Fitting a minibinder to an arginine-rich surface

Arginine makes a demanding binding partner. Its tip is positively charged and donates hydrogen bonds, while its long stem can lie against nonpolar groups. The site considered here, on a transcriptional regulator from Streptomycetaceae, mixes many arginines with hydrophobic patches, and a 77-residue minibinder has to accommodate both. The structures and binding effects described here are all computed predictions, not measurements.

Target sequence: MAATPSVPELRRTRFARRLPAELSELAGPARGHVDLPLHLAWSGLTRFDLDRPRLRMSCYRIVLAEGQHDDLVHYLNQELLTAMWPVLRTLISRDIRDVWENAFDELAPDAQAAA

Starting binder: QLTEDQFFLINIFLMMIDEYANYDPKKFKRLLKGFKKFLKDIKKKKFKDFKELKKFTRKFFDEEEWNMINFSGVKEL

In silico complex, binder last:
């Protein structure tokens, strides 16, 4: 008997399809100002100073929530994402968090706890 | 018009709504209503600093929701 996927399952599938194959593909800027395109920053604020922690966190949260594959690759930085993840994971929904943690060993709870 | 701190808290509010949208209809409805009021209130009120804005924001979340947010971690970044 075929199971119909729930809305959360459909959302997680969509998020998973956006992911890079490896975190090393995340080649976004590590510092300075970033201008997000309007399809990501539709809520009004488009320019983010990555040197300011709350703006950096907001930028990453937006890109994780709204970004397609190319957005993730172009706007997220591997080292920043990994370093921020212990806090960032508490500021994104479970559907996003679960997809990223299942896909990348570097982000799994055991790896974050060791760091 | 929006300050950095207001924008940050707007995004936290949106995250919380998204967290429950497909899991808890009662929390979802309350959080949506709260968000509309929050947006209205921050346009009218003046806040001295982030601490006052955070304290004001606290009232829109129950304890479980508030405990999910790691404000101390964000400050330390």
């Amino acid at each position: 008997m075929a199971a119909t996927p729930s809305v959360p399952e459909l959302r997680r599938t969509r998020f998973a399809r956006r992911l890079p194959a490896e975190l090393s593909e995340l080649a976004g800027p590590a510092r300075g100002h970033v201008d997000l395109p309007l399809h990501l920053a539709w809520s009004g604020l488009t320019r983010f100073d990555l040197d300011r922690p709350r703006l950096r966190m907001s930028c990453y949260r937006i890109v994780l929530a709204e970004g397609q594959h190319d957005d993730l690759v172009h706007y997220l930085n591997q080292e920043l994402l990994t370093a921020m993840w212990p806090v960032l994971r508490t500021l994104i929904s479970r559907d996003i968090r679960d997809v990223w943690e299942n896909a990348f060993d570097e982000l799994a709870p055991d790896a974050q706890a060791a760091a | 018009q929006l300050t950095e701190d207001q924008f940050f808290l707007i995004n936290i509010f949106l995250m919380m709504i998204d967290e429950y949208a497909n899991y808890d209809p009662k929390k979802f409805k309350r959080l949506l209503k709260g968000f509309k009021k929050f947006l209205k209130d921050i346009k009218k009120k003046k806040f001295k600093d982030f601490k006052e804005l955070k304290k004001f924001t606290r009232k829109f979340f129950d304890e479980e929701e508030w405990n999910m947010i790691n404000f101390s971690g964000v400050k330390e970044l």

Each variant is made from the best design so far, the current lead, and compared with it.

The first variant combines E4W and V74Y. Glu4, in the binder's first helix, forms a salt bridge with target Arg52 and touches Leu55, while binder Val74, in the C-terminal tail, rests against target Arg54 and Val87. The changes are predicted to hurt binding badly. No reliable bound arrangement emerges. The lost charge or the added aromatic bulk could be responsible.

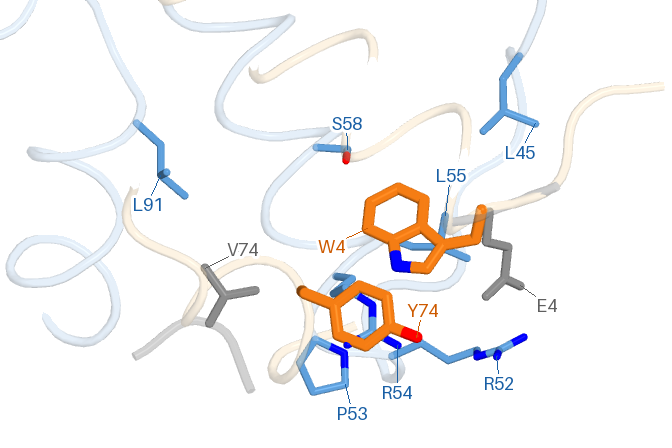
E4W and V74Y overlaid on the earlier pose near target Arg52, Arg54 and Leu55, with old side chains gray, new ones orange and target residues blue. Each close-up shows one of several predicted models, with close polar atoms joined by dashes; a bond that most other predictions lack is treated as absent in the text.

D18V and E19Q alter the far end of that helix. Binder Asp18 pairs with target Arg11 and hydrogen-bonds to Ser93, and binder Glu19 holds target Arg94 by both side chain and backbone. Grafting these changes onto the current lead loosens its predicted grip. The binder's placement is uncertain, but removing acids beside arginines is a plausible cost.

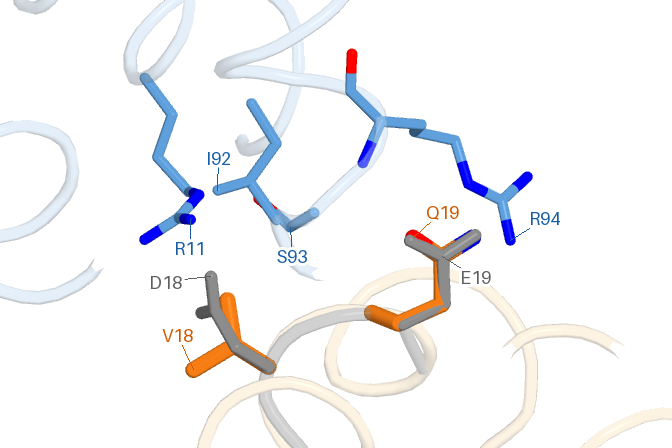
D18V and E19Q overlaid on the earlier pose near target Arg11, Ser93 and Arg94.

N22Y replaces a binder loop asparagine that lies against target Val7 and Pro8. The variant's modelled grip is about as tight as before. The tyrosine keeps those neighbors and also reaches target Arg11, apparently for little gain, so Asn22 stays.

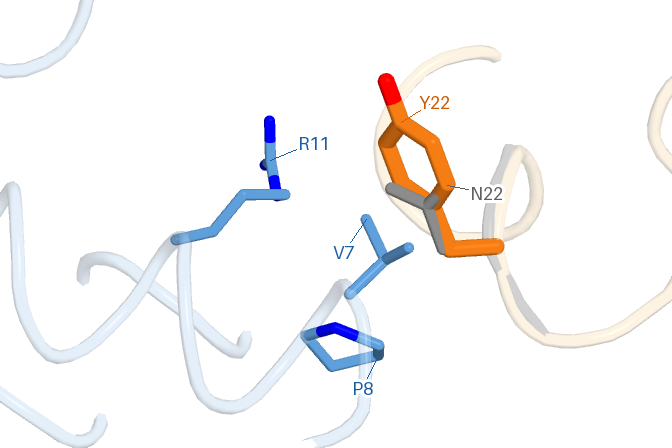
N22Y beside target Val7, Pro8 and Arg11.

E4Q and F7L change the binder's partner for target Arg52 and the ring that sits among target Leu45, Phe48, Ser58 and Ile62. Following these changes, the complex is predicted to be less stable. There is no dependable pose to inspect. Losing the salt bridge may matter, though the leucine's effect cannot be separated out.

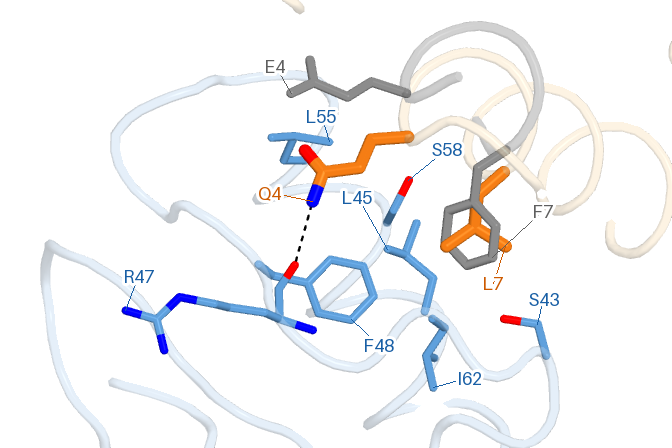
E4Q and F7L with target Leu45, Phe48, Leu55 and Ile62.

Next come M15G and E19Q. Binder Met15 presses against target Arg61, Leu91 and Ile92 from mid-helix, and binder Glu19 pairs with target Arg94. Together the changes greatly help predicted binding, and this variant becomes the current lead. Gly15 only grazes the target, while Gln19 hydrogen-bonds to the backbone of target Thr90 and Ile92. Binder Asp18 trades target Arg11 and Ser93 for Arg61, and binder Phe8 reaches target Met57. Glycine usually destabilizes a helix, but here less bulk may let the helix seat better. Neither change can take sole credit.

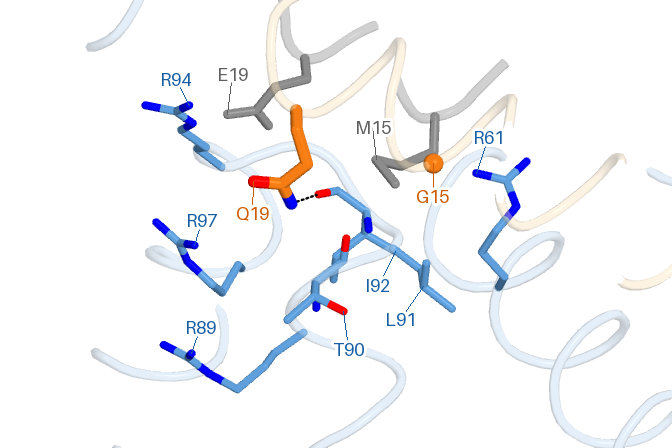
M15G and E19Q with target Arg61, Thr90, Leu91, Ile92 and Arg94.

G15P replaces that glycine, which skims target Arg61, Thr90 and Leu91. Adding it to the current lead sharply loosens the computed grip, and no convincing complex results. Proline lacks the backbone hydrogen that a helix needs for its internal bonds, so it probably distorts the main binding helix.

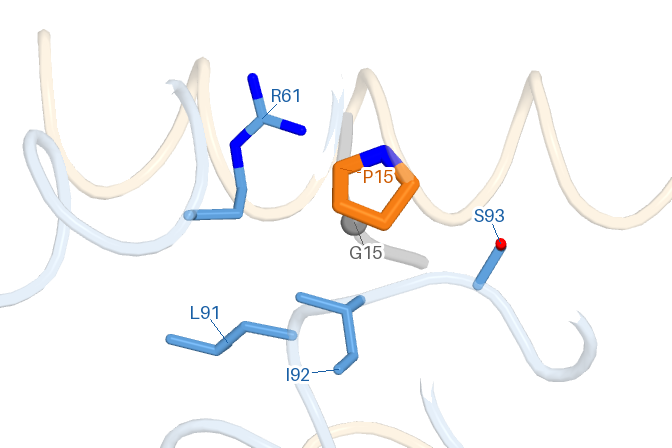
G15P near target Arg61, Leu91 and Ile92.

F7V shrinks the binder ring nestled against target Leu45, Phe48 and Ile62. This variant's predicted grip is tighter, and the change is carried forward. The valine touches only Leu45 of that group, but binder Leu2 now meets target Ser43, and binder Ile10 meets target Trp42. The smaller side chain may let its neighbors approach this target loop.

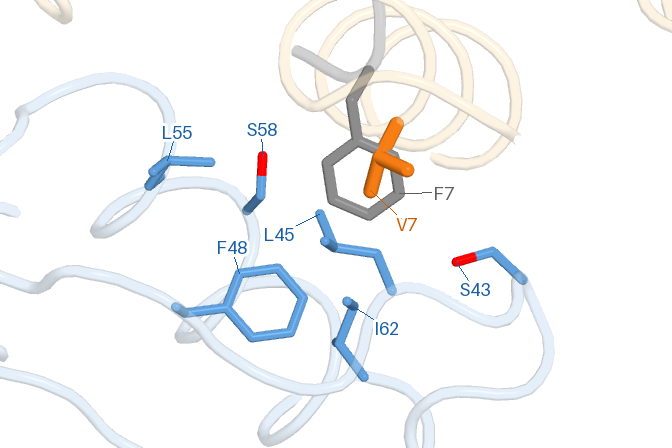
F7V with target Ser43, Leu45, Phe48 and Ile62.

L2Y and N22K flank the first helix, where binder Leu2 touches target Ser43 and binder Asn22 now leans on target Arg11. With both in place, the modelled complex is far less stable and its geometry is unclear. Lysine may be repelled by Arg11, or tyrosine may fit poorly at position 2.

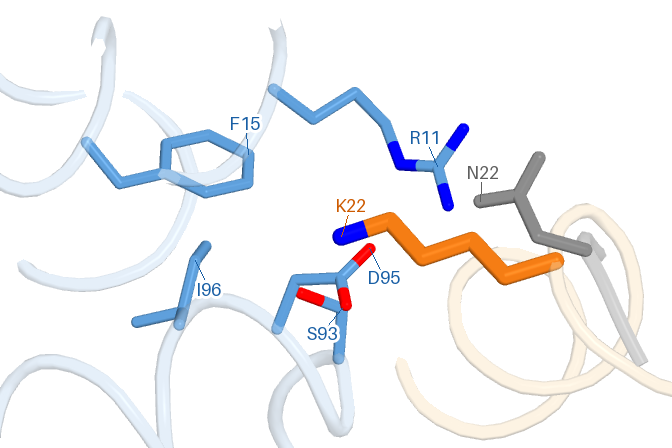
N22K overlaid on the earlier pose near target Arg11, Phe15 and Asp95.

Q19E restores an acid where binder Gln19 bonds to the backbone of target Thr90 and Ile92. The change is predicted to hurt binding, so glutamine stays. Glu19 gains a salt bridge to target Arg94 but gives up those bonds, and binder Asp18 loses its bridge to target Arg61. Unlike glutamine, glutamate cannot donate a side-chain hydrogen bond to a carbonyl, and in this setting the trade seems unfavorable.

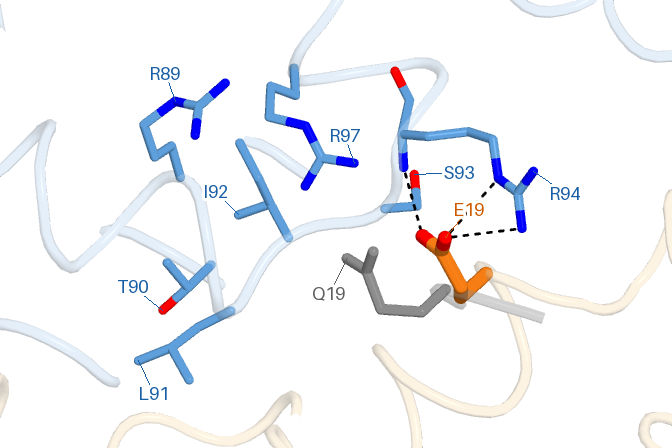
Q19E with target Thr90, Ile92 and Arg94.

K75E and L77D make the binder's tail more acidic. Its Lys75 only brushes target Pro53, while its Leu77 lies against target Met84 and Val87 and makes a backbone hydrogen bond with Arg56. Grafting on the pair improves the predicted grip, and both are kept. Glu75 makes a backbone hydrogen bond with target Arg54, and Asp77 sits at that arginine's edge. Farther off, binder Val7 gains target Ser43, binder Asn11 gains target Trp42, and binder Gln19 bonds to target Arg97. A negative tail plausibly suits this positive surface, although the individual contributions are unknown.

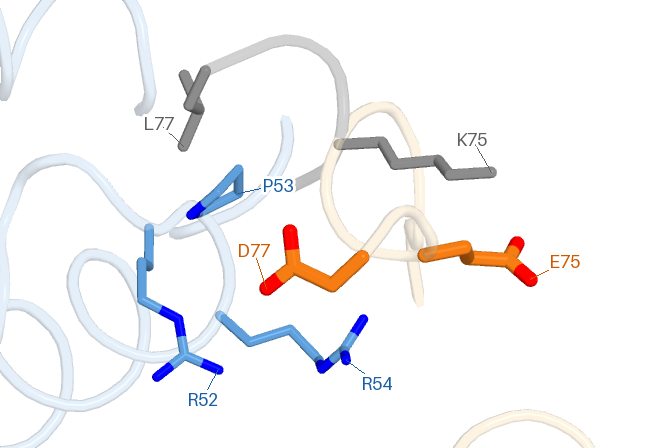
K75E and L77D near target Arg52, Pro53 and Arg54, with the old binder overlaid on the new pose.

L14E and V74A alter binder Leu14, which lies against target Trp42, and binder Val74, now beside target Pro53 and Met57. The variant's computed grip is much looser, with no trustworthy pose. Both changes remove nonpolar surface, so either could explain the loss.

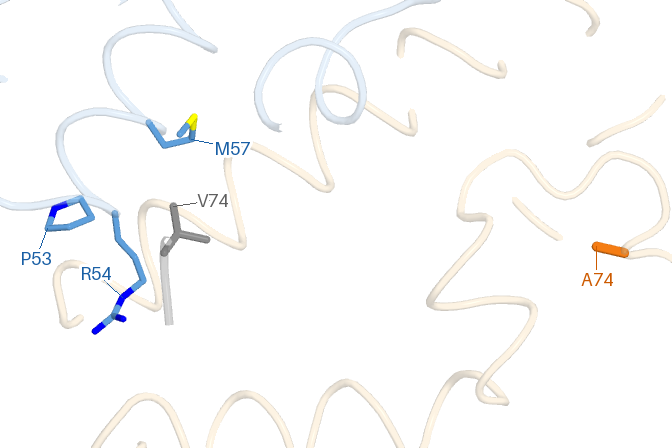
V74A overlaid on the earlier pose near target Pro53, Arg54 and Met57.

Y23L is paired with D77L. Tyr23, in a binder loop, touches target Pro8 and Arg94 and hydrogen-bonds to Arg12 and Asp95, while binder Asp77 lightly contacts target Arg54. Following these changes, the complex is predicted to be far less stable. Leu77 recovers its earlier contacts, but Leu23 retains only Arg94, and the first helix loses contacts with target Trp42 and Ser43. The missing tyrosine hydroxyl and the rearranged tail may both contribute.

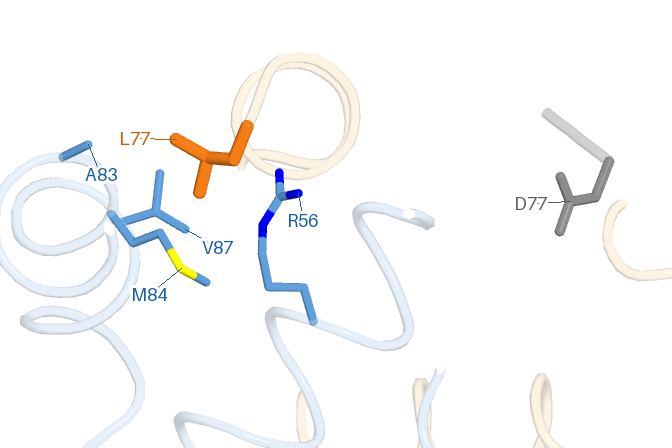
D77L near target Arg56, Met84 and Val87, with the old binder overlaid on the new pose.

E76R reverses the charge of a binder tail residue that makes a backbone hydrogen bond with target Arg54. The change hurts predicted binding. That bond survives, but binder Leu2 and Val7 slip off target Ser43, and binder Asn11 leaves target Trp42. A positive charge near the target's arginines may shift the whole binder, though the local contacts do not explain the result.

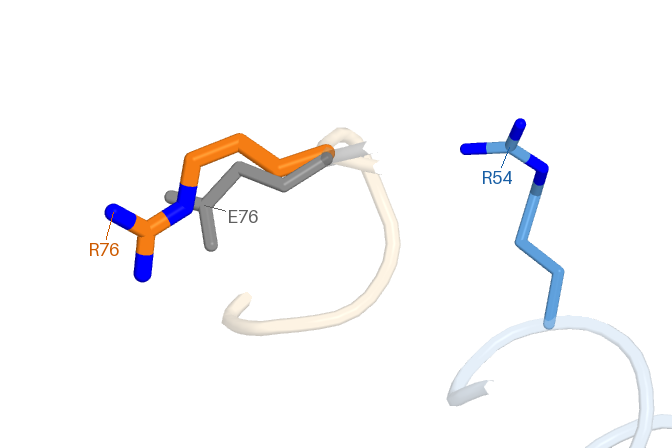
E76R beside target Arg54.

Q19E now returns on a lead with the more acidic tail, in which binder Gln19 bonds to target Ile92, Arg94 and Arg97. This time the graft improves the modelled grip and is kept. Glu19 forms salt bridges with both Arg94 and Arg97, and binder Asp18 moves from target Arg61 back to Arg11 and Ser93. The earlier glutamate had no bridge to Arg97, which may be why the same change fares differently.

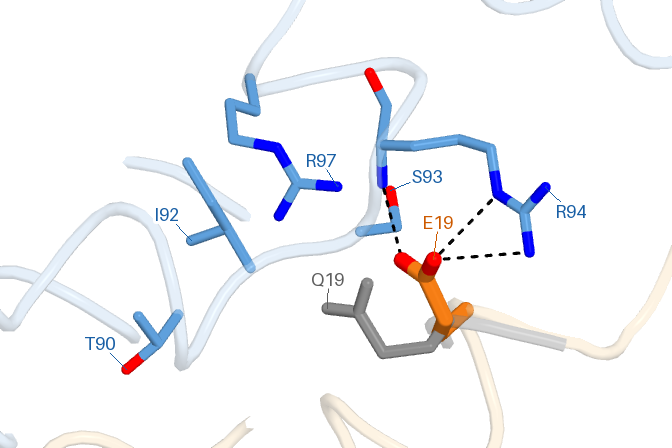
Q19E with target Ser93, Arg94 and Arg97.

N11D puts a charge on binder Asn11, which touches target Trp42 and hydrogen-bonds to Arg61. The variant's predicted grip is far looser. Yet Asp11 forms a salt bridge with Arg61 and a hydrogen bond with Trp42, and the only loss elsewhere is between binder Leu2 and target Ser43. These contacts do not account for so large a drop. One possibility is that stripping water from a charged group costs more here than the bridge repays.

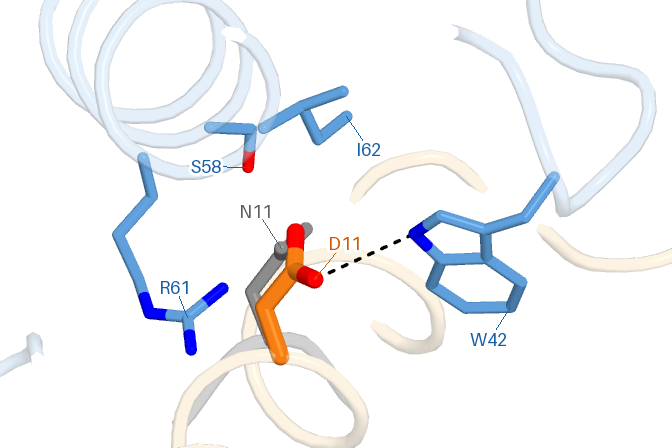
N11D with target Trp42, Ser58, Arg61 and Ile62.

L14K replaces the binder leucine resting on target Trp42. Following this change, the computed complex is less stable. Lys14 still touches the ring and pairs with target Glu66, but it also sits near target Arg61, and the binder loses contacts with target Ser43. Repulsion from Arg61 may outweigh the new bridge.

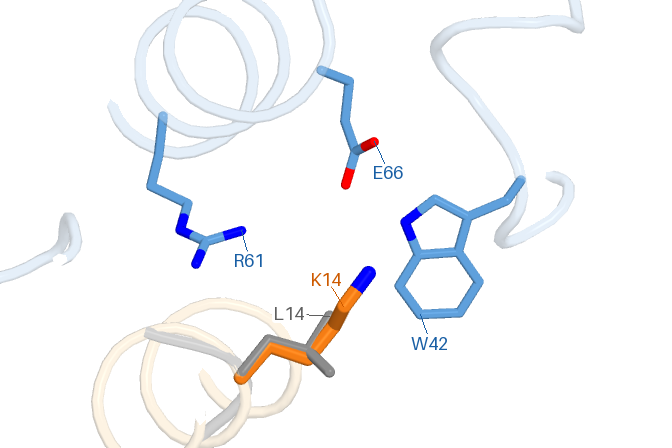
L14K with target Trp42, Arg61 and Glu66.

The best design overall is the one produced by the second Q19E change. It differs from the start by F7V, M15G, K75E and L77D, and it is predicted to bind far better, with a confidently modelled interface.

Final binder: QLTEDQVFLINIFLGMIDEYANYDPKKFKRLLKGFKKFLKDIKKKKFKDFKELKKFTRKFFDEEEWNMINFSGVEED

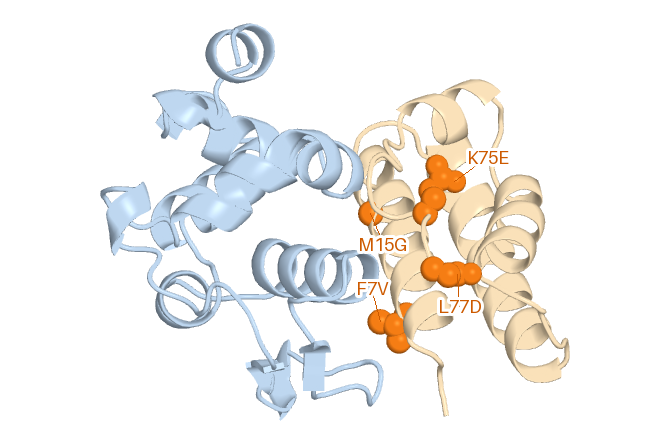
The final complex, with the target pale blue, the binder pale orange and side chains that differ from the start as orange spheres.

For this target, the predictions favor an unbroken binding helix with acids near its ends and an uncharged contact face between them. Binder Glu4 and Asp5 meet target Arg52 and Arg54, while binder Asp18 and Glu19 meet target Arg11, Arg94 and Arg97. Position 19 depends on context, since glutamate beats glutamine only in the setting where it also reaches Arg97. In between, the favored binder residues are a compact valine at 7, a neutral asparagine at 11 facing target Arg61, a nonpolar leucine at 14 against target Trp42, and glycine at 15.

Beyond the helix, the models favor a hydrogen-bonding tyrosine at binder position 23, valine at 74 and an acidic tail near target Arg54, though much of that evidence, like the gain with Gly15, comes from paired changes. They disfavor proline in mid-helix, arginine at 76, and charges at 11 or 14, even where those charges can form a salt bridge.